Fitting a nanobody to a DUF2147 domain-containing protein

The site on this DUF2147 domain-containing protein poses a problem of mixed chemistry. Its strands and loops carry acidic and basic side chains alongside aromatic rings, so a binder has to cover nonpolar surface without burying charges that lack a partner. The structures and all effects on binding described here are computed by a model, not measured.

Target: MMVLLAVAFGALPVWAGPKWKNLGDFTADGQAKEIAVGREISEIAIDVKEGSVIINTLWVREGAAKTEYTVGKRMNKGDATHFIKLGGKRMVTGFRISDGARGRYRVSVK

Starting nanobody: QVQLVESGGGLVQAEGSLRLSCLVSGDVFDNVVLGWYRQAPGKQREFVARIFFDDDKDYADSVRGRFTISKDNSKKTLYLQMGSLQPEDTAVYYCRLLSYPSYWGQGTQVTVSS

The two are predicted to dock like this:
Amino acid sequence: MMVLLAVAFGALPVWAGPKWKNLGDFTADGQAKEIAVGREISEIAIDVKEGSVIINTLWVREGAAKTEYTVGKRMNKGDATHFIKLGGKRMVTGFRISDGARGRYRVSVK
Amino acid sequence: QVQLVESGGGLVQAEGSLRLSCLVSGDVFDNVVLGWYRQAPGKQREFVARIFFDDDKDYADSVRGRFTISKDNSKKTLYLQMGSLQPEDTAVYYCRLLSYPSYWGQGTQVTVSS
């Protein structure tokens, strides 16, 4: 019973820097994707998992406010990650993504 | 400053195996996406494999089932285990840290003889 204090101090990870979080995989079927975020983030990453994907626009919602990012390009599996940098930490409530070309893609944040 | 150094390339017979390593400098290794790309003579650089920060992995269709990507966080090293090698796998293989800007290694030559 008396050993628990020493374990808590010695067992904790030493690092706690920001980490990428996967928000999900999506099929680019042309239907808008509404993605809940609910966290402070500074970057968004989009990776094509299968086939080809077109991302038309991505809206970043901060409560009632929204900022539109135009991507407007076709991306293929294995292409470089598409990054959107927000210019600092933002309290993002969600995304809306307009897509196409029927491939699959992953959305990550940090 | 991030640096990536590949090693383990060489000459190998068809159907042989080879393991590539990529040492990544700095404290960024634990929370990044890392990948392997290759460039054959006269061709554009192409995707081979990548490993995400949550250990999810992607492979090019041409190498799925033959190649395995992995990493060792304690050694700050990315690996590519290549099996069932064929002459068409001959290329310079590059390690990449997927950030903006991306960081690339110098490349290591892999040559598969028939």

Residues are numbered sequentially along each chain, not by an antibody scheme. Each mutant is made from the working design, the best so far, and compared with it.

1. Y100H, in CDR3, improves predicted binding. The model cannot place the starting nanobody reliably, but this mutant settles with the histidine just grazing target T81 and F83. The smaller ring may be easier to accommodate, although such light contact hardly explains the gain. H100 is carried forward.

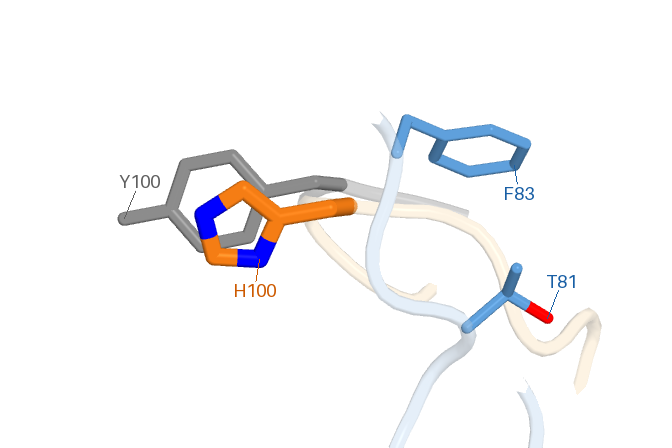
Y100H beside target T81 and F83, with the old binder laid onto the new pose, the old side chain gray, the new one orange and target residues blue. Throughout, dashed lines are the polar contacts of just the one model drawn; the description keeps to bonds found in a majority of the models.

2. Y59P, in CDR2, comes out behind in the prediction. The backbone of binder Y59 hydrogen-bonds to target K77, and with proline the binding mode becomes uncertain. Proline lacks an amide hydrogen and restricts the backbone, either of which could upset that pairing.

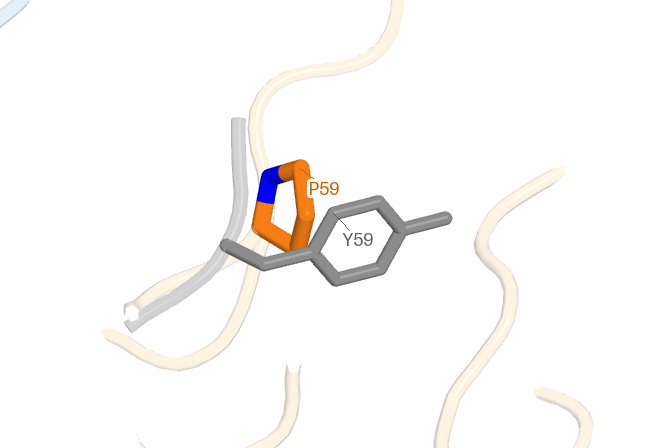
Y59P, with no target residue near enough to be drawn.

3. With N31E, in CDR1, predicted affinity falls. The asparagine lies against target K19 and W20 and hydrogen-bonds to the W20 backbone, whereas the mutant has no dependable placement. A longer, charged side chain may be unable to reproduce those contacts in this background, and N31 stays for now.

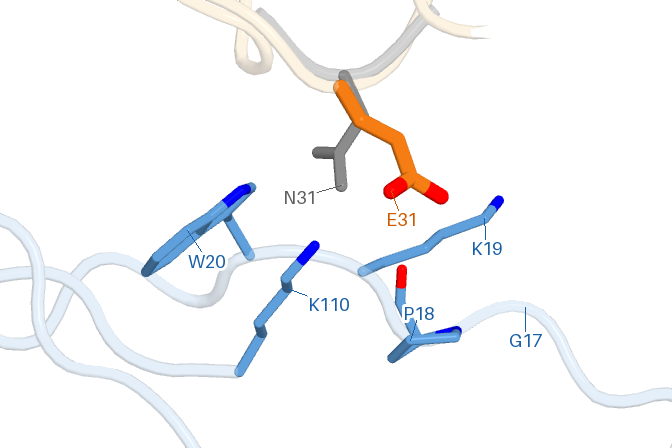
N31E with target G17, P18, K19, W20 and K110.

4. The CDR2 mutant D56L is predicted to bind far more weakly. The aspartate forms salt bridges with target K49 and R106, despite sitting near the like charge of target D25. With leucine the model finds no convincing complex, which suggests that pairing with the basic residues outweighs the nearby repulsion.

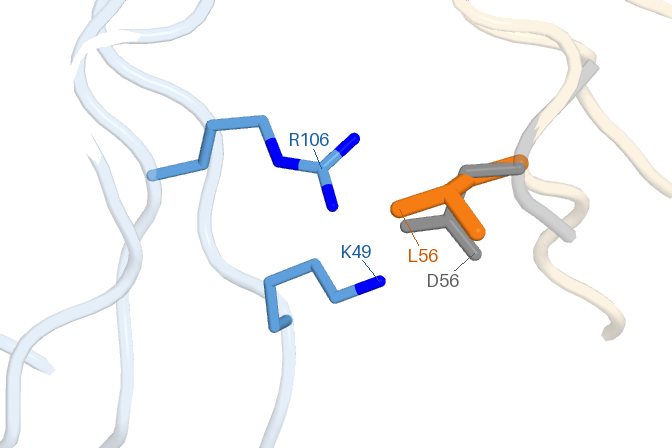
D56L with target K49 and R106.

5. F53W, also in CDR2, leaves predicted binding essentially unchanged. Either ring rests on target W20 and S108, and a new hydrogen bond from binder N31 to the target P18 backbone brings no evident benefit. There seems to be room for a larger aromatic but no reward for it, and the working design keeps F53.

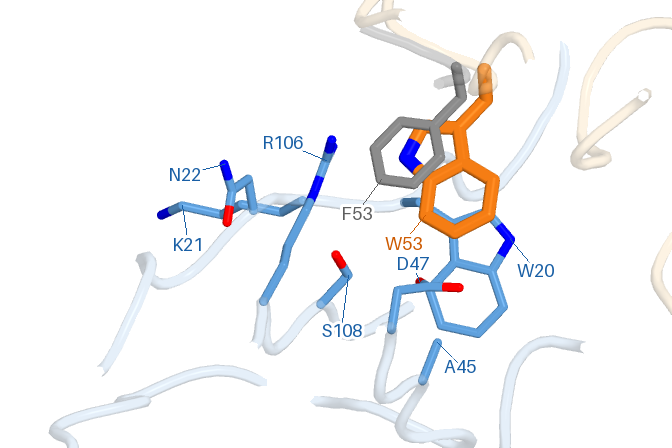
F53W among target W20, K21, N22, R106 and S108.

6. Combining N31G in CDR1 with D56N in CDR2 greatly reduces predicted binding. Glycine removes the side chain that meets target K19 and W20, asparagine removes the charge facing target K49 and R106, and the nanobody no longer docks reliably. The lost charge would fit the D56L result, but the two mutations cannot be separated here.

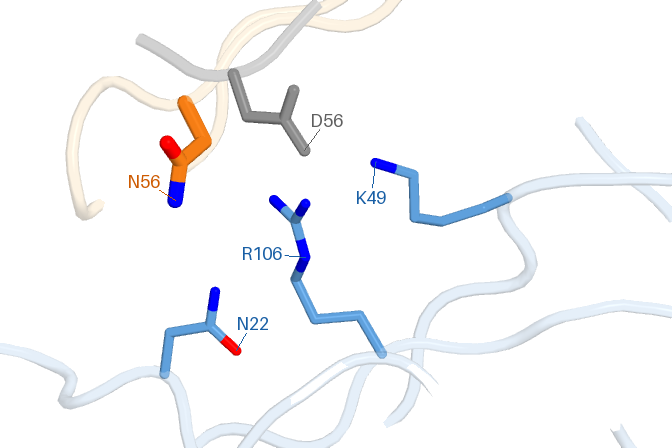
D56N with target N22, K49 and R106.

7. F53E in CDR2, together with R96Y in CDR3, comes out far behind in the prediction. In the working design, F53 covers target W20 and S108, while R96 hydrogen-bonds to the backbone of target G78. The mutant's placement is uncertain, perhaps from putting a carboxylate in an aromatic contact, from losing the arginine's bond, or from both.

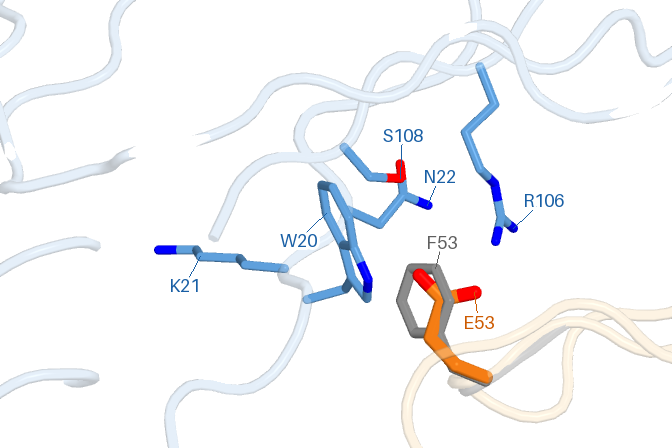
F53E, laid onto the earlier design's pose, with target W20, K21, N22, R106 and S108.

8. Predicted binding is about the same with L98V, in CDR3. The leucine's backbone hydrogen bond to target T81 gives way to valine packing against target F83, and binder N31 picks up a bond to the target P18 backbone. This looks like an even trade, and the working design still carries only Y100H.

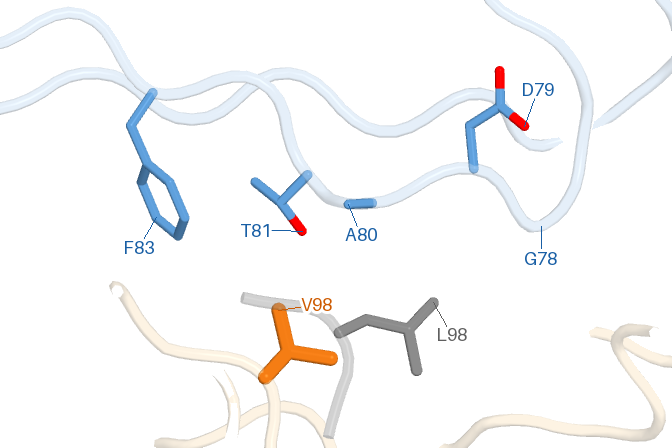
L98V with target G78, D79, A80, T81 and F83.

9. Predicted affinity falls sharply when N31S in CDR1 is paired with R50K in CDR2. Binder N31 and R50 hydrogen-bond to the target backbone at W20 and V48 respectively, and the mutant has no well-defined binding mode. Serine is shorter than asparagine and lysine lacks arginine's branched donor group, so either may miss its partner.

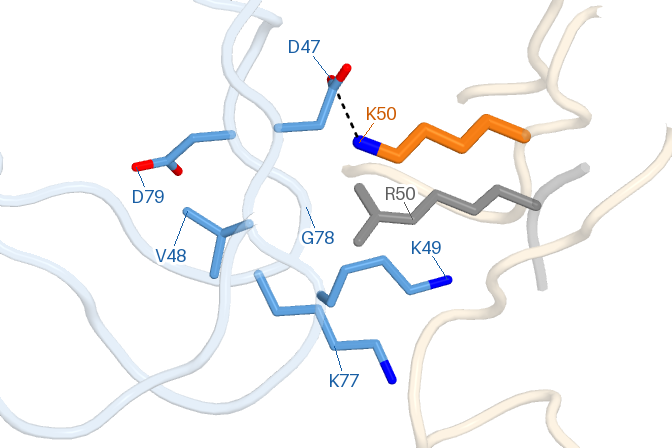
R50K with target D47, V48, K49, K77, G78 and D79.

10. With N31E and L98V together, the nanobody is predicted to bind more tightly. E31 gives up the hydrogen bond to the target W20 backbone and only brushes target W20 and K110. V98 sits against target T81 and F83, and binder V32 now packs against target W20 and F83. Alone, N31E is unfavorable and L98V neutral, so the gain appears to depend on the pair, perhaps because CDR1 and CDR3 settle together onto the aromatic surface. Both mutations join the working design.

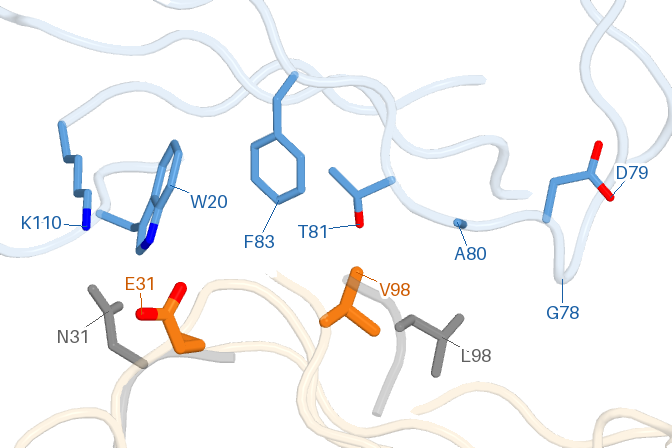
N31E and L98V with target W20, T81, F83 and K110.

11. R50F with F53Y, both in CDR2, makes predicted binding much weaker. Phenylalanine cannot replace the arginine's hydrogen bond to the target V48 backbone, and tyrosine adds a hydroxyl where F53 now fits against target W20, K21, N22 and S108. No reliable complex emerges. As in mutant 9, the loss of R50 is a plausible cause, but it is not isolated.

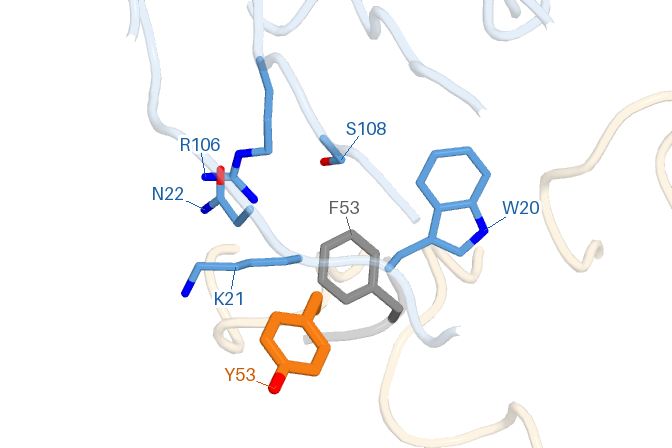
F53Y with target W20, K21, N22, R106 and S108.

12. The CDR2 pair F53W and D56N falls far behind in the prediction. It enlarges the ring lying on target W20 and neutralizes the partner of target K49 and R106, leaving the docking uncertain. Since F53W is tolerated in an earlier background, the missing charge is the likelier cause.

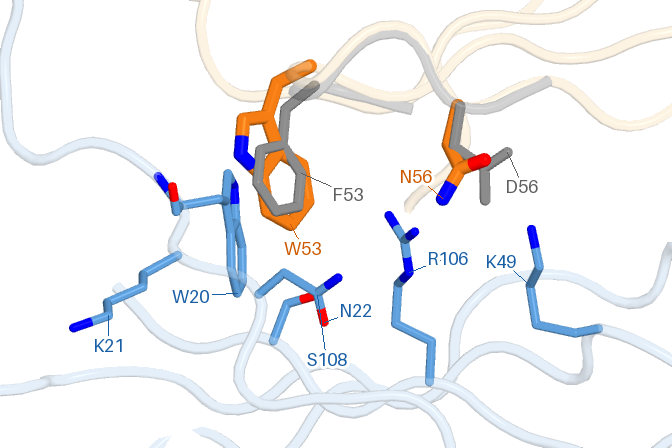
F53W and D56N, laid onto the earlier design's pose, with target W20, K21, N22, K49, R106 and S108.

13. With D56V alone, predicted binding is greatly reduced. Valine cannot form the salt bridges to target K49 and R106, and the model again fails to settle on a complex. Every mutant that removes this carboxylate fares badly, pointing to a need for negative charge here.

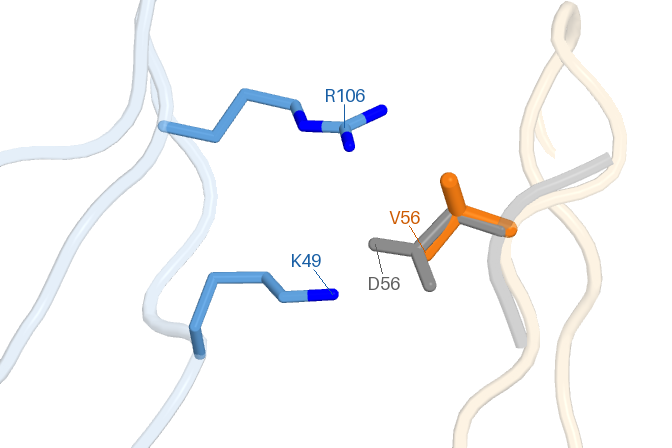
D56V, laid onto the earlier design's pose, with target K49 and R106.

14. V32T in CDR1 plus D58Y in CDR2 gives weaker predicted binding. The more polar threonine loses valine's hold on target W20, T81 and F83. Y58 gives up a salt bridge to target K49, instead lying against target D47, K49 and K77 and hydrogen-bonding to D47 and the V48 backbone. Binder R50 shifts from the backbone of target V48 to that of G78 and D79, and binder D61 gains a salt bridge with target K77. The new contacts apparently do not repay the losses, though neither mutation can be blamed alone.

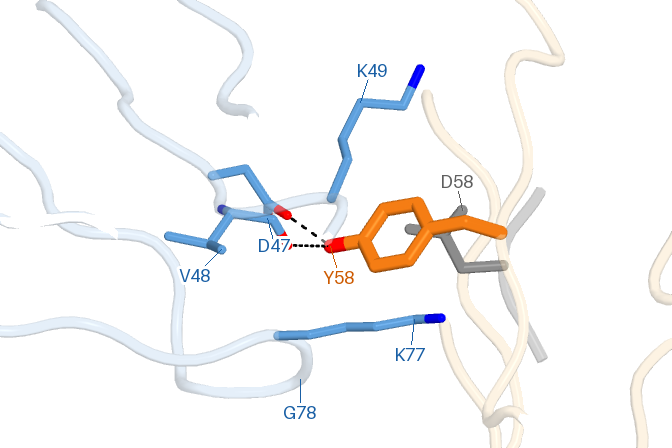
D58Y with target D47, V48, K49, K77 and G78.

15. Predicted affinity drops steeply with D55G, in CDR2. The aspartate has no consistent contact with the target, yet the mutant cannot be placed reliably, so contacts do not explain this result. Glycine might loosen the loop that presents binder D54 and D56.

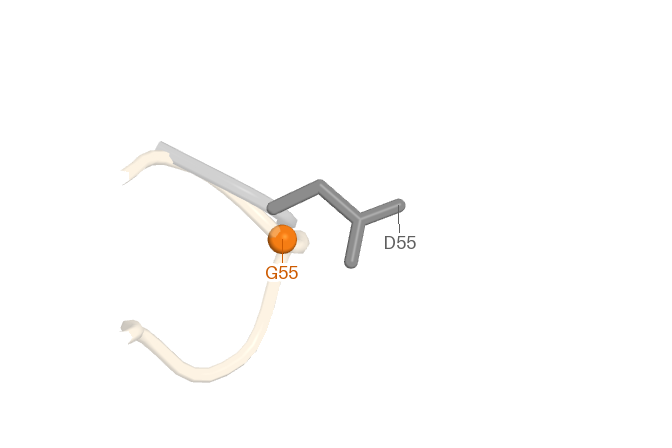
D55G, with no target residue close enough to be shown.

16. F52Y, in CDR2, comes out ahead in the prediction. The ring stays against target D47 and R106 but no longer packs against K49. Binder R50 adds a hydrogen bond to the target D79 backbone while keeping its bond to V48, and binder D61 forms a salt bridge with target K77. The hydroxyl may suit these charged surroundings, but it shows no hydrogen bond of its own to the target, so the benefit could be indirect. Y52 is kept.

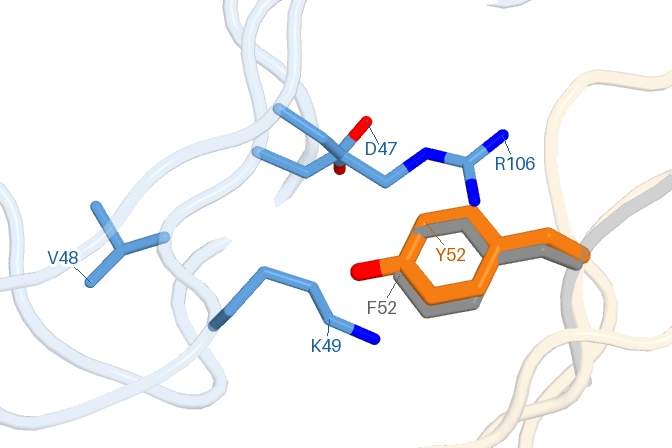
F52Y with target D47, V48, K49 and R106.

The best design is mutant 16, which carries N31E, F52Y, L98V and Y100H. It is predicted to bind far more tightly than the starting nanobody, with moderate confidence in the modelled interface.

Final nanobody: QVQLVESGGGLVQAEGSLRLSCLVSGDVFDEVVLGWYRQAPGKQREFVARIYFDDDKDYADSVRGRFTISKDNSKKTLYLQMGSLQPEDTAVYYCRLVSHPSYWGQGTQVTVSS

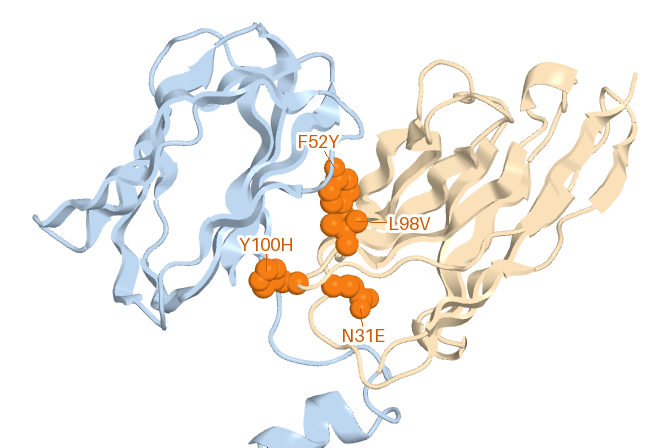
The whole final complex, with the target pale blue, the binder pale orange and the side chains that differ from the start as orange spheres.

For this target, the predictions favor an acidic, aromatic CDR2. Binder D54, D56 and D58 pair with the basic patch formed by target K49 and R106, and the case for a carboxylate is strongest at position 56. Tyrosine is preferred to phenylalanine at binder position 52, while position 53 accepts phenylalanine or tryptophan against target W20. Binder R50 supplies hydrogen bonds to the target backbone. The target loop at K77 and G78 is held by the backbone of binder Y59 and by framework residues Y37, F47 and D61.

Over target W20, T81 and F83, the predictions favor compact nonpolar side chains, with valines at binder positions 32 and 98, although V98 helps only in company with E31. Histidine does better than tyrosine at binder position 100 and ends up against target K85. The changes to avoid are neutralizing D56, putting glycine at 55 and putting proline at 59. Replacing R50 or R96, charging position 53, making position 32 polar and removing the acid at 58 also look unfavorable, though that evidence comes only from double mutants.